Nanobody substitutions against an AlpA family phage regulatory protein

The target was an AlpA family phage regulatory protein from Methylococcaceae.

Target sequence: MKQFFPSTIQFRKLPDVKESTGDSRTTHYRKIQDGLMTRPVSRGGGRVAWPGYEIDAINRARVSGFRDEAIKDLVTKLHELRSLETWA

Starting nanobody, numbered sequentially along the chain: QVQLVESGGGLVQAGGSLRLSCVVSGSISSIYIMGWYRQAPGKQRELVAAILFDGVTKYVDSVKGRFTISKDNAKKTVYLQMNSLKPEDTADYFCNLLTLLGGSIDVWGQGTQVTVSS

Structure prediction before any mutation:
């Protein structure tokens, strides 16, 4: 029997994202510009964050050795999934 | 070559249930995203549910609580359990797979029709 586990999107602010990726702020935003990282989500008042599962997916692909072209395609799909909500 | 074959569609009365299956043939990596899309006559195709390789699931609002996406890695199969079906769910349902294998592979199934009568 599958146990119900509520899911929530954990948002990560830039310091936590940098810790997760090991990238500088400059590198992180350059990757966004290059399609190698997802765009941030606005939290109002000029604040931004990233869904944690997106950072984890991109990190996993990079650790596994996939090249930039594959990462760009993953990022495109992750953006498409933003039209859906995580099951809670 | 990676191919997807959907099955499980059919005619069902409102309130009923169906389970769609999508079987992956060929190689996939540990990094993938699978989704179910649907397209009703005269409408644009919409993403309904998705499951990532790490187990994260996502749903469009109109199906939350009624539809469940799941996977069986051993059978290379993704399921869409559809409960409490409504006439508004009537559509062709398509399976999609993005998987990273060398590069990226993005493939679609042929679709399976779901018709919900009132």
């Amino acid at each position: 029997m599958k146990q119900f586990f509520p899911s929530t999107i954990q948002f990560r602010k830039l310091p936590d994202v940098k810790e997760s990726t090991g990238d500088s702020r400059t590198t992180h935003y350059r990757k966004i510009q290059d399609g190698l990282m997802t765009r941030p989500v606005s939290r109002g008042g000029g604040r931004v964050a990233w869904p944690g599962y997106e950072i984890d997916a991109i990190n996993r692909a990079r650790v596994s050795g996939f090249r930039d072209e594959a990462i760009k395609d993953l990022v495109t799909k992750l953006h498409e999934l933003r039209s859906l909500e995580t099951w809670a | 070559q990676v191919q997807l074959v959907e099955s499980g569609g059919g005619l069902v009365q409102a309130g009923g249930s169906l389970r769609l299956s999508c079987v992956v043939s060929g190689s996939i990596s540990s990094i993938y995203i699978m989704g179910w899309y649907r397209q009703a006559p005269g409408k644009q195709r919409e993403l309904v549910a998705a499951i990532l390789f790490d187990g994260v699931t996502k749903y469009v609002d109109s199906v939350k609580g009624r539809f469940t996406i799941s996977k069986d890695n051993a059978k290379k199969t993704v399921y869409l359990q559809m409960n409490s079906l409504k006439p508004e769910d009537t559509a062709d349902y398509f399976c999609n797979l993005l998987t990273l294998l060398g590069g990226s592979i993005d493939v679609w199934g042929q679709g399976t029709q779901v018709t919900v009568s009132s």

All structures and outcomes here are model-based predictions, and none has been tested experimentally.

The first step was Ile33Asp in the binder's CDR1, where isoleucine packed against target Lys77 and Leu81. Computed binding went down sharply. No reliable pose emerged, so the cause is uncertain, but burying a charge beside a leucine was probably costly.

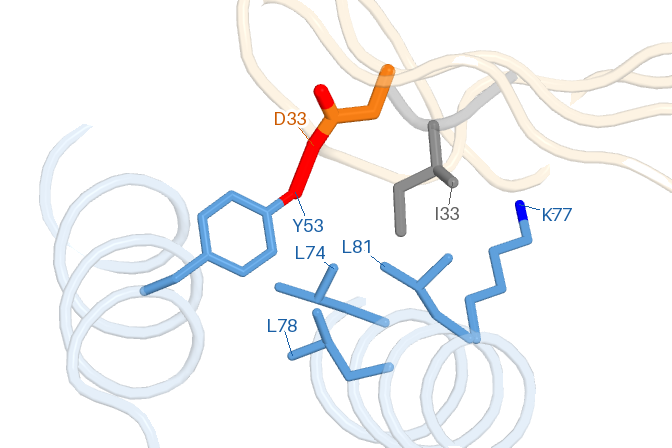
Ile33Asp near target Lys77 and Leu81, with the old side chain in gray, the new one in orange and target residues in blue. In every panel, a dashed line is a polar contact in that particular model; a bond that most other predictions lack is treated as absent in the text.

Leu52Pro/Thr57Asn changed two CDR2 residues. Leu52 rested on target Tyr53 and Leu81, while Thr57 only grazed Thr86 and Trp87. The modelled interface deteriorated. Pro52 kept only Leu81, Asn57 remained peripheral, and binder Ala50 and Val56 lost their packing. Proline may have distorted CDR2, though the two effects could not be separated.

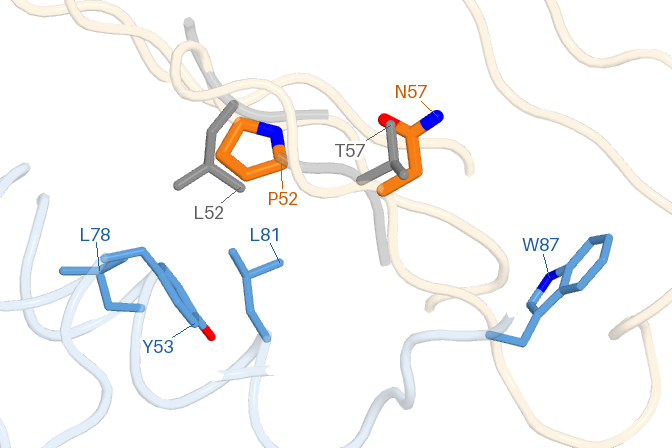
Leu52Pro/Thr57Asn with target Tyr53, Leu78, Leu81 and Trp87.

Val56Met/Leu98Phe altered CDR2, where Val56 touched target Tyr53, and CDR3, where Leu98 lay against target Leu74 and Lys77. This variant was expected to be a stronger binder and became the parent, the base for further substitutions. Met56 additionally reached target Ser7, and Phe98 added Asp73. Both larger side chains plausibly covered more surface, and either could have driven the gain.

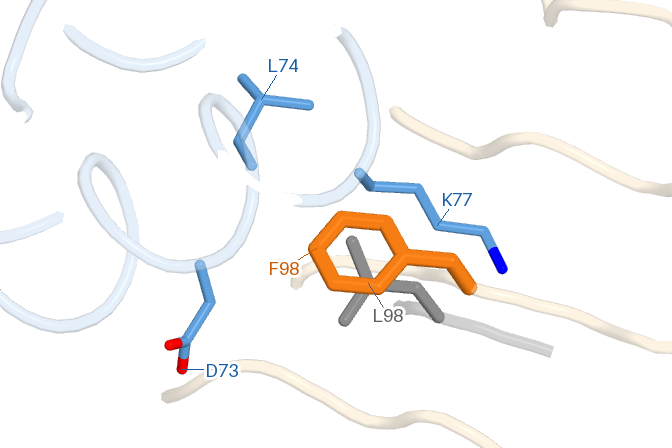
Leu98Phe with target Asp73, Leu74 and Lys77.

Next came Ser104Glu/Asp106Tyr in CDR3. Ser104 hydrogen-bonded to target Asp73, and Asp106 formed a salt bridge with target Lys77. The modelled interface deteriorated badly. Glu104 found no stable partner, and Tyr106 merely packed on Lys77. Replacing a hydrogen-bond donor with an acid beside Asp73 was a likely problem, although the tyrosine may have contributed.

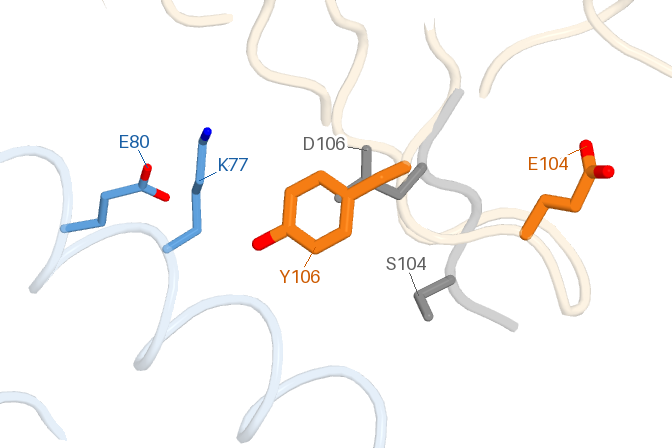
Ser104Glu/Asp106Tyr with target Lys77 and Glu80, the old binder overlaid on the new pose.

Ile33Phe put an aromatic ring in place of the isoleucine lying on target Lys77 and Leu81. Computed binding fell steeply. The ring added target Leu74 and Leu78, but binder Ile31 lost its hold on target Arg60, Ala61 and Phe66, and binder Tyr32 moved in nearby. The extra bulk apparently displaced CDR1, outweighing the added contacts.

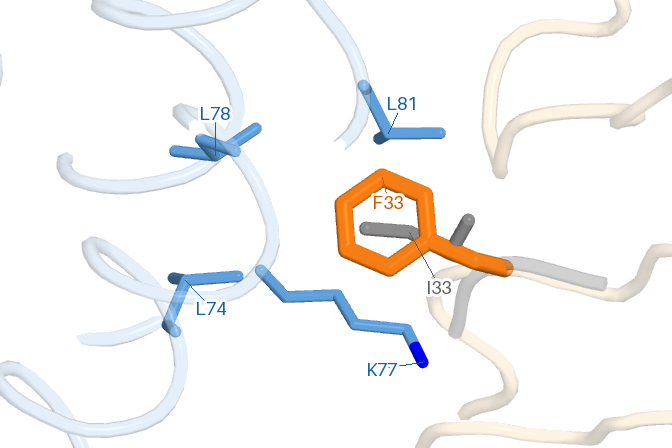
Ile33Phe with target Leu74, Lys77, Leu78 and Leu81.

Phe98Tyr added a hydroxyl to the ring that covered target Asp73, Leu74 and Lys77. The result was expected to be a much weaker binder. Tyr98 hydrogen-bonded to the Leu74 backbone but left Asp73, binder Tyr37 lost its hydrogen bonds to target Lys77 and Glu80, and binder Asp54 approached the like-charged target Asp56. Accommodating the hydroxyl seems to have shifted the binder.

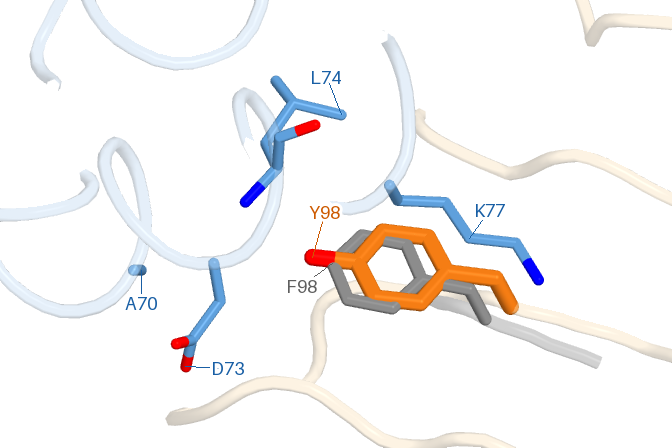
Phe98Tyr with target Ala70, Asp73, Leu74 and Lys77.

Lys58Leu replaced a CDR2 lysine that packed on target Leu81 and Leu84 and hydrogen-bonded to the Leu84 backbone. Computed binding went up, and this design became the parent. Leu58 settled among target Ile9, Tyr53 and Leu81, a largely nonpolar patch that probably suited it better than a charged residue. Binder Tyr59 lost a backbone hydrogen bond to target Glu85, but binder Asp61 also moved away from that acid.

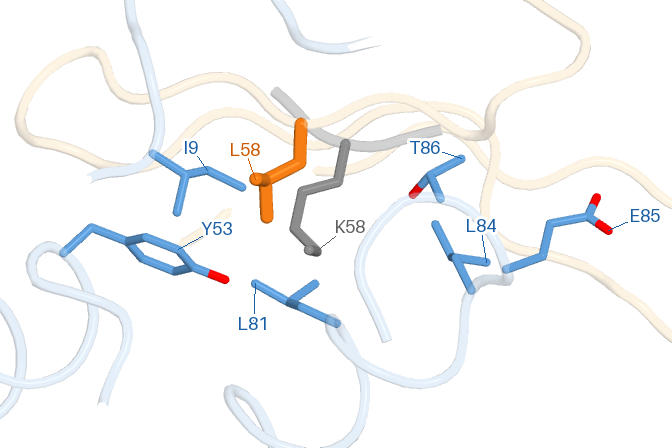
Lys58Leu with target Ile9, Tyr53, Leu81 and Leu84.

Leu58Pro then changed the leucine seated among target Ile9, Tyr53 and Leu81. The modelled interface deteriorated greatly. Pro58 touched only target Leu84, and binder Asp61 was again close to target Glu85. Proline likely could not fill the patch and, lacking a backbone NH, may also have disturbed the strand.

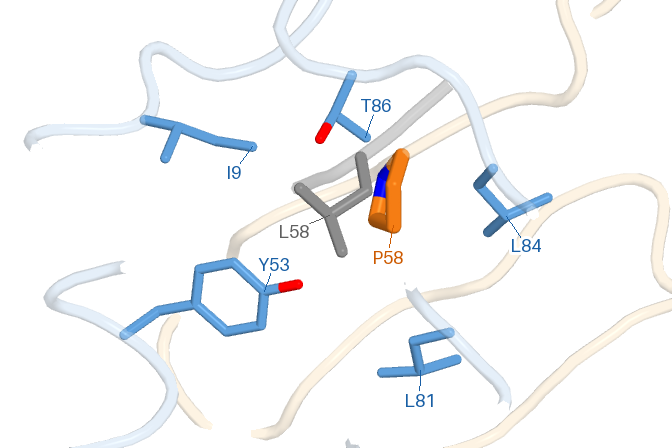
Leu58Pro with target Ile9, Tyr53, Leu81 and Leu84.

In Met56Phe, the outgoing methionine contacted target Ser7, Ile9 and Tyr53 in the current parent. The modelled interface improved, and the substitution was carried forward. Phe56 kept those partners and added Thr8, while binder Thr57 gained a hydrogen bond to the target's Ser7 backbone and binder Tyr59 packed on target Pro6. The broad, rigid ring probably helped hold the target's N-terminal loop against CDR2.

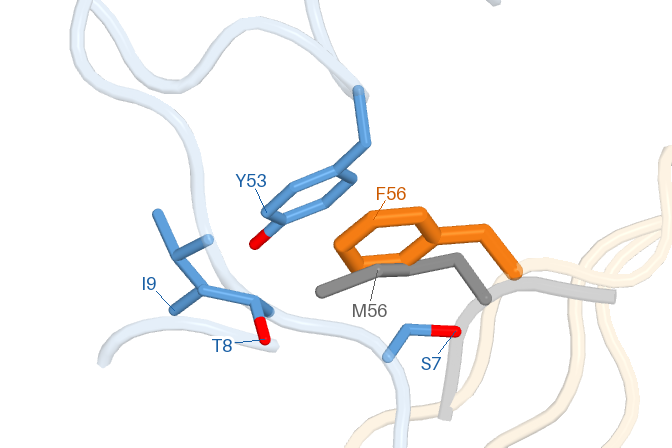
Met56Phe with target Ser7, Thr8, Ile9 and Tyr53.

Leu52Asp concerned a CDR2 leucine that by now only brushed target Tyr53 and Ala57. Computed binding dropped heavily. Asp52 made little contact, and although binder Asp54 gained a salt bridge with target Arg60, binder Phe56 and Thr57 lost interactions with target Ser7. Together with the proline variant, this suggested that Leu52 supported the shape of CDR2.

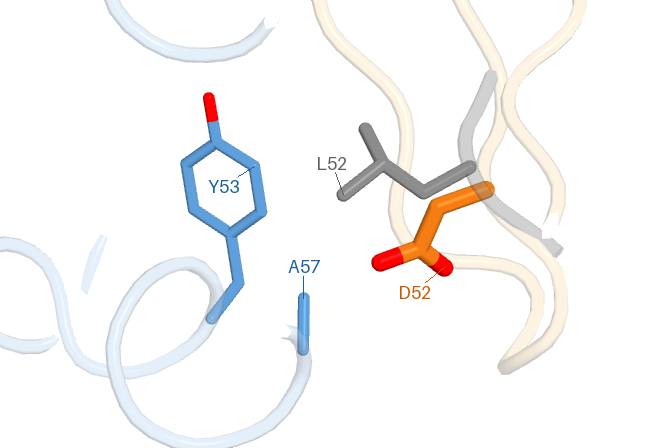
Leu52Asp with target Tyr53 and Ala57.

At the base of CDR3, Asn96Val replaced an asparagine hydrogen-bonded to target Lys77. This variant was expected to be a far weaker binder. Its placement on the target was too uncertain to interpret, but valine has no side-chain acceptor and may have left the lysine's charge short of a partner.

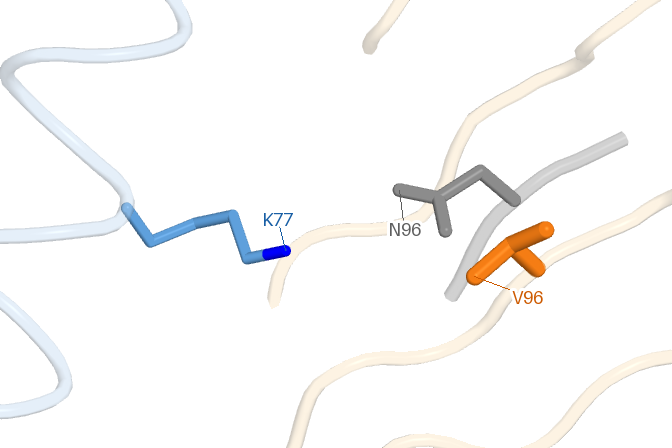
Asn96Val with target Lys77.

Gly55Thr/Leu58Tyr changed a CDR2 glycine that skimmed target Ser7 and the leucine packed on target Ile9, Tyr53 and Leu81. The modelled interface deteriorated severely. Thr55 made no lasting contact, Tyr58 exchanged Tyr53 and Leu81 for Leu84, and binder Thr57 lost its hydrogen bond to the Ser7 backbone. The tyrosine may have been too large, or the turn may have needed glycine's flexibility.

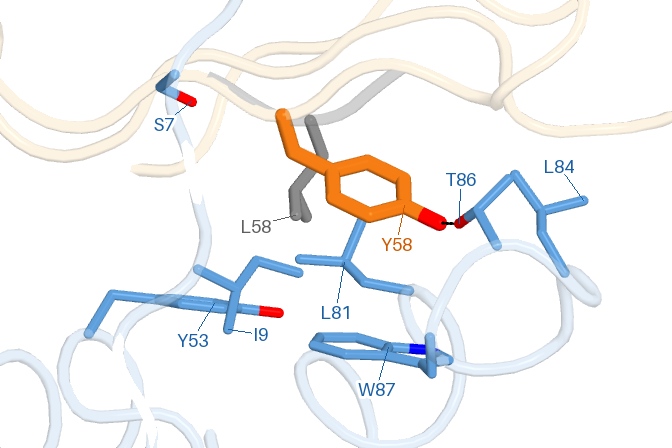
Leu58Tyr with target Ile9, Tyr53, Leu81 and Leu84.

Phe56Ile/Asp106Thr replaced the ring spanning target Ser7, Thr8, Ile9 and Tyr53, along with the aspartate that paired with target Lys77 near Glu80. Computed binding went down. Ile56 reached only Tyr53, binder Thr57 lost its hydrogen bonds to Ser7, and Thr106 had no consistent partner. Release of the N-terminal loop was a plausible cause, though position 106 could have shared the blame.

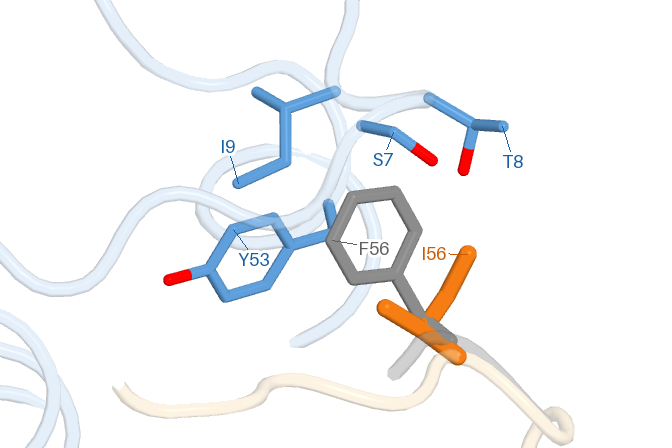
Phe56Ile with target Ser7, Thr8, Ile9 and Tyr53.

Ala50Tyr/Leu58Val enlarged a CDR2 residue that scarcely met target Leu81 and shortened the one contacting target Ile9, Tyr53 and Leu81. The modelled interface was about as good as before, and the parent was kept. Val58 touched only target Glu85, while Tyr50 packed on Leu81 and Glu85 and hydrogen-bonded to Tyr53 and Glu85. The tyrosine may have made up for the lost leucine.

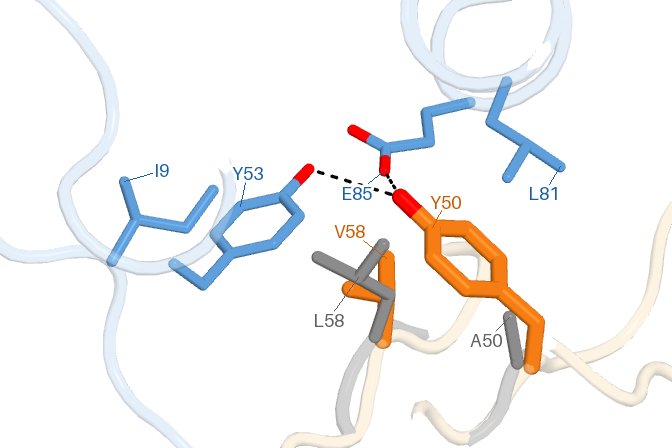
Ala50Tyr/Leu58Val with target Ile9, Tyr53, Leu81 and Glu85.

Leu101Lys introduced a charge in CDR3, where the leucine lightly touched target Phe66. Computed binding held roughly level, so the parent stayed. Lys101 was equally marginal, suggesting an exposed position. Elsewhere, binder Ser29 picked up target Phe66 and binder Thr68 lost target Phe4.

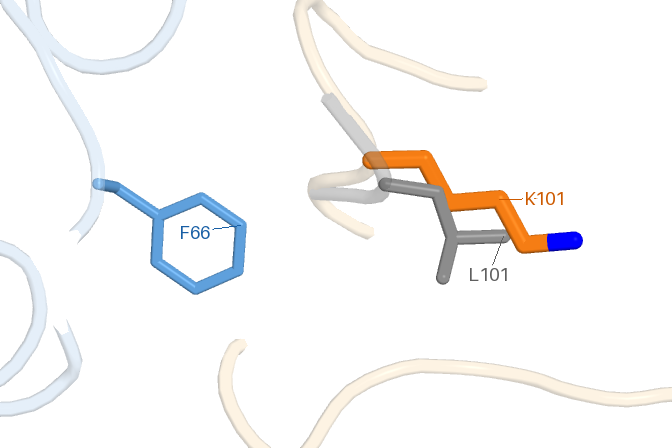
Leu101Lys with target Phe66.

Asp106Gln neutralized the CDR3 aspartate that was salt-bridged to target Lys77 but close to target Glu80. Computed binding was essentially unchanged, and the substitution was not adopted. Gln106 hydrogen-bonded to Lys77, as did binder Tyr37. These bonds and relief from Glu80 repulsion probably offset the salt bridge, so the charge itself appeared dispensable.

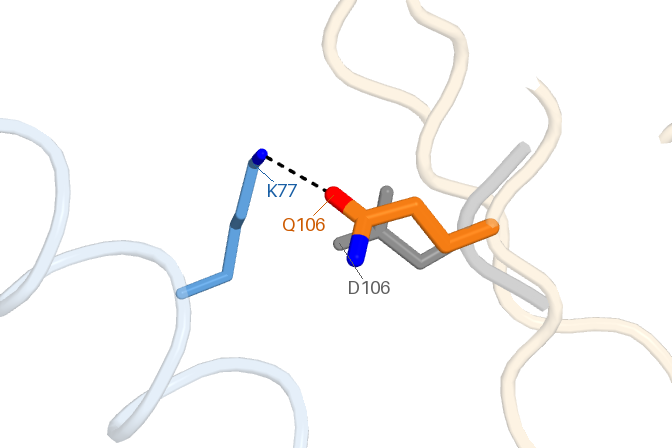
Asp106Gln with target Lys77.

The best design overall came from the Met56Phe step and carried Val56Phe/Lys58Leu/Leu98Phe relative to the start. It was expected to be a much stronger binder than the starting nanobody, and its interface was modelled with confidence.

Final sequence: QVQLVESGGGLVQAGGSLRLSCVVSGSISSIYIMGWYRQAPGKQRELVAAILFDGFTLYVDSVKGRFTISKDNAKKTVYLQMNSLKPEDTADYFCNLFTLLGGSIDVWGQGTQVTVSS

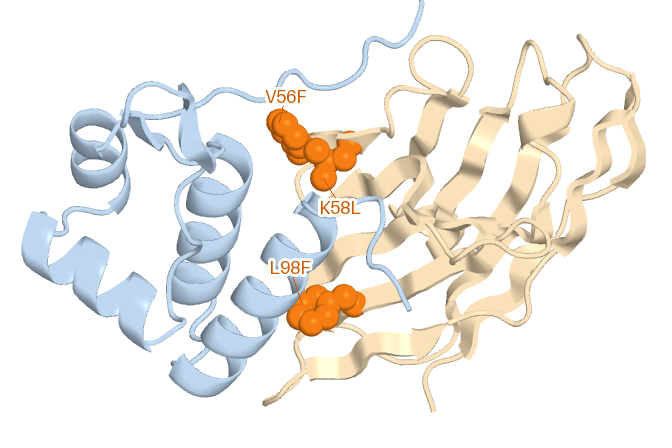
The final complex, with the target in pale blue, the binder in pale orange and side chains differing from the start as orange spheres.

The predictions favored well-fitted nonpolar side chains across this target's helices and N-terminal loop. In the binder's CDR2, that meant phenylalanine at 56 against target Ser7 to Ile9 and Tyr53, with Thr57 hydrogen-bonding to Ser7 beside it, and leucine at 58 among target Ile9, Tyr53 and Leu81. Binder Ile33 on target Leu81 and binder Phe98 on target Leu74 and Lys77 also suited their sites, while binder Ile31, Phe53 and Leu100 covered the target surface from Ala57 to Ala70.

The target's charged residues were best served by polar partners: binder Asn96 and an aspartate or glutamine at 106 for Lys77, and probably binder Ser104 for Asp73. Binder position 101 tolerated a charge. The models disfavored aspartate at binder positions 33 and 52, an aromatic ring at 33, proline at 58, valine at 96 and a hydroxyl on the ring at 98. Pro52, Thr55, Tyr58 and Glu104 in the binder also warrant caution, although each was seen only alongside another substitution.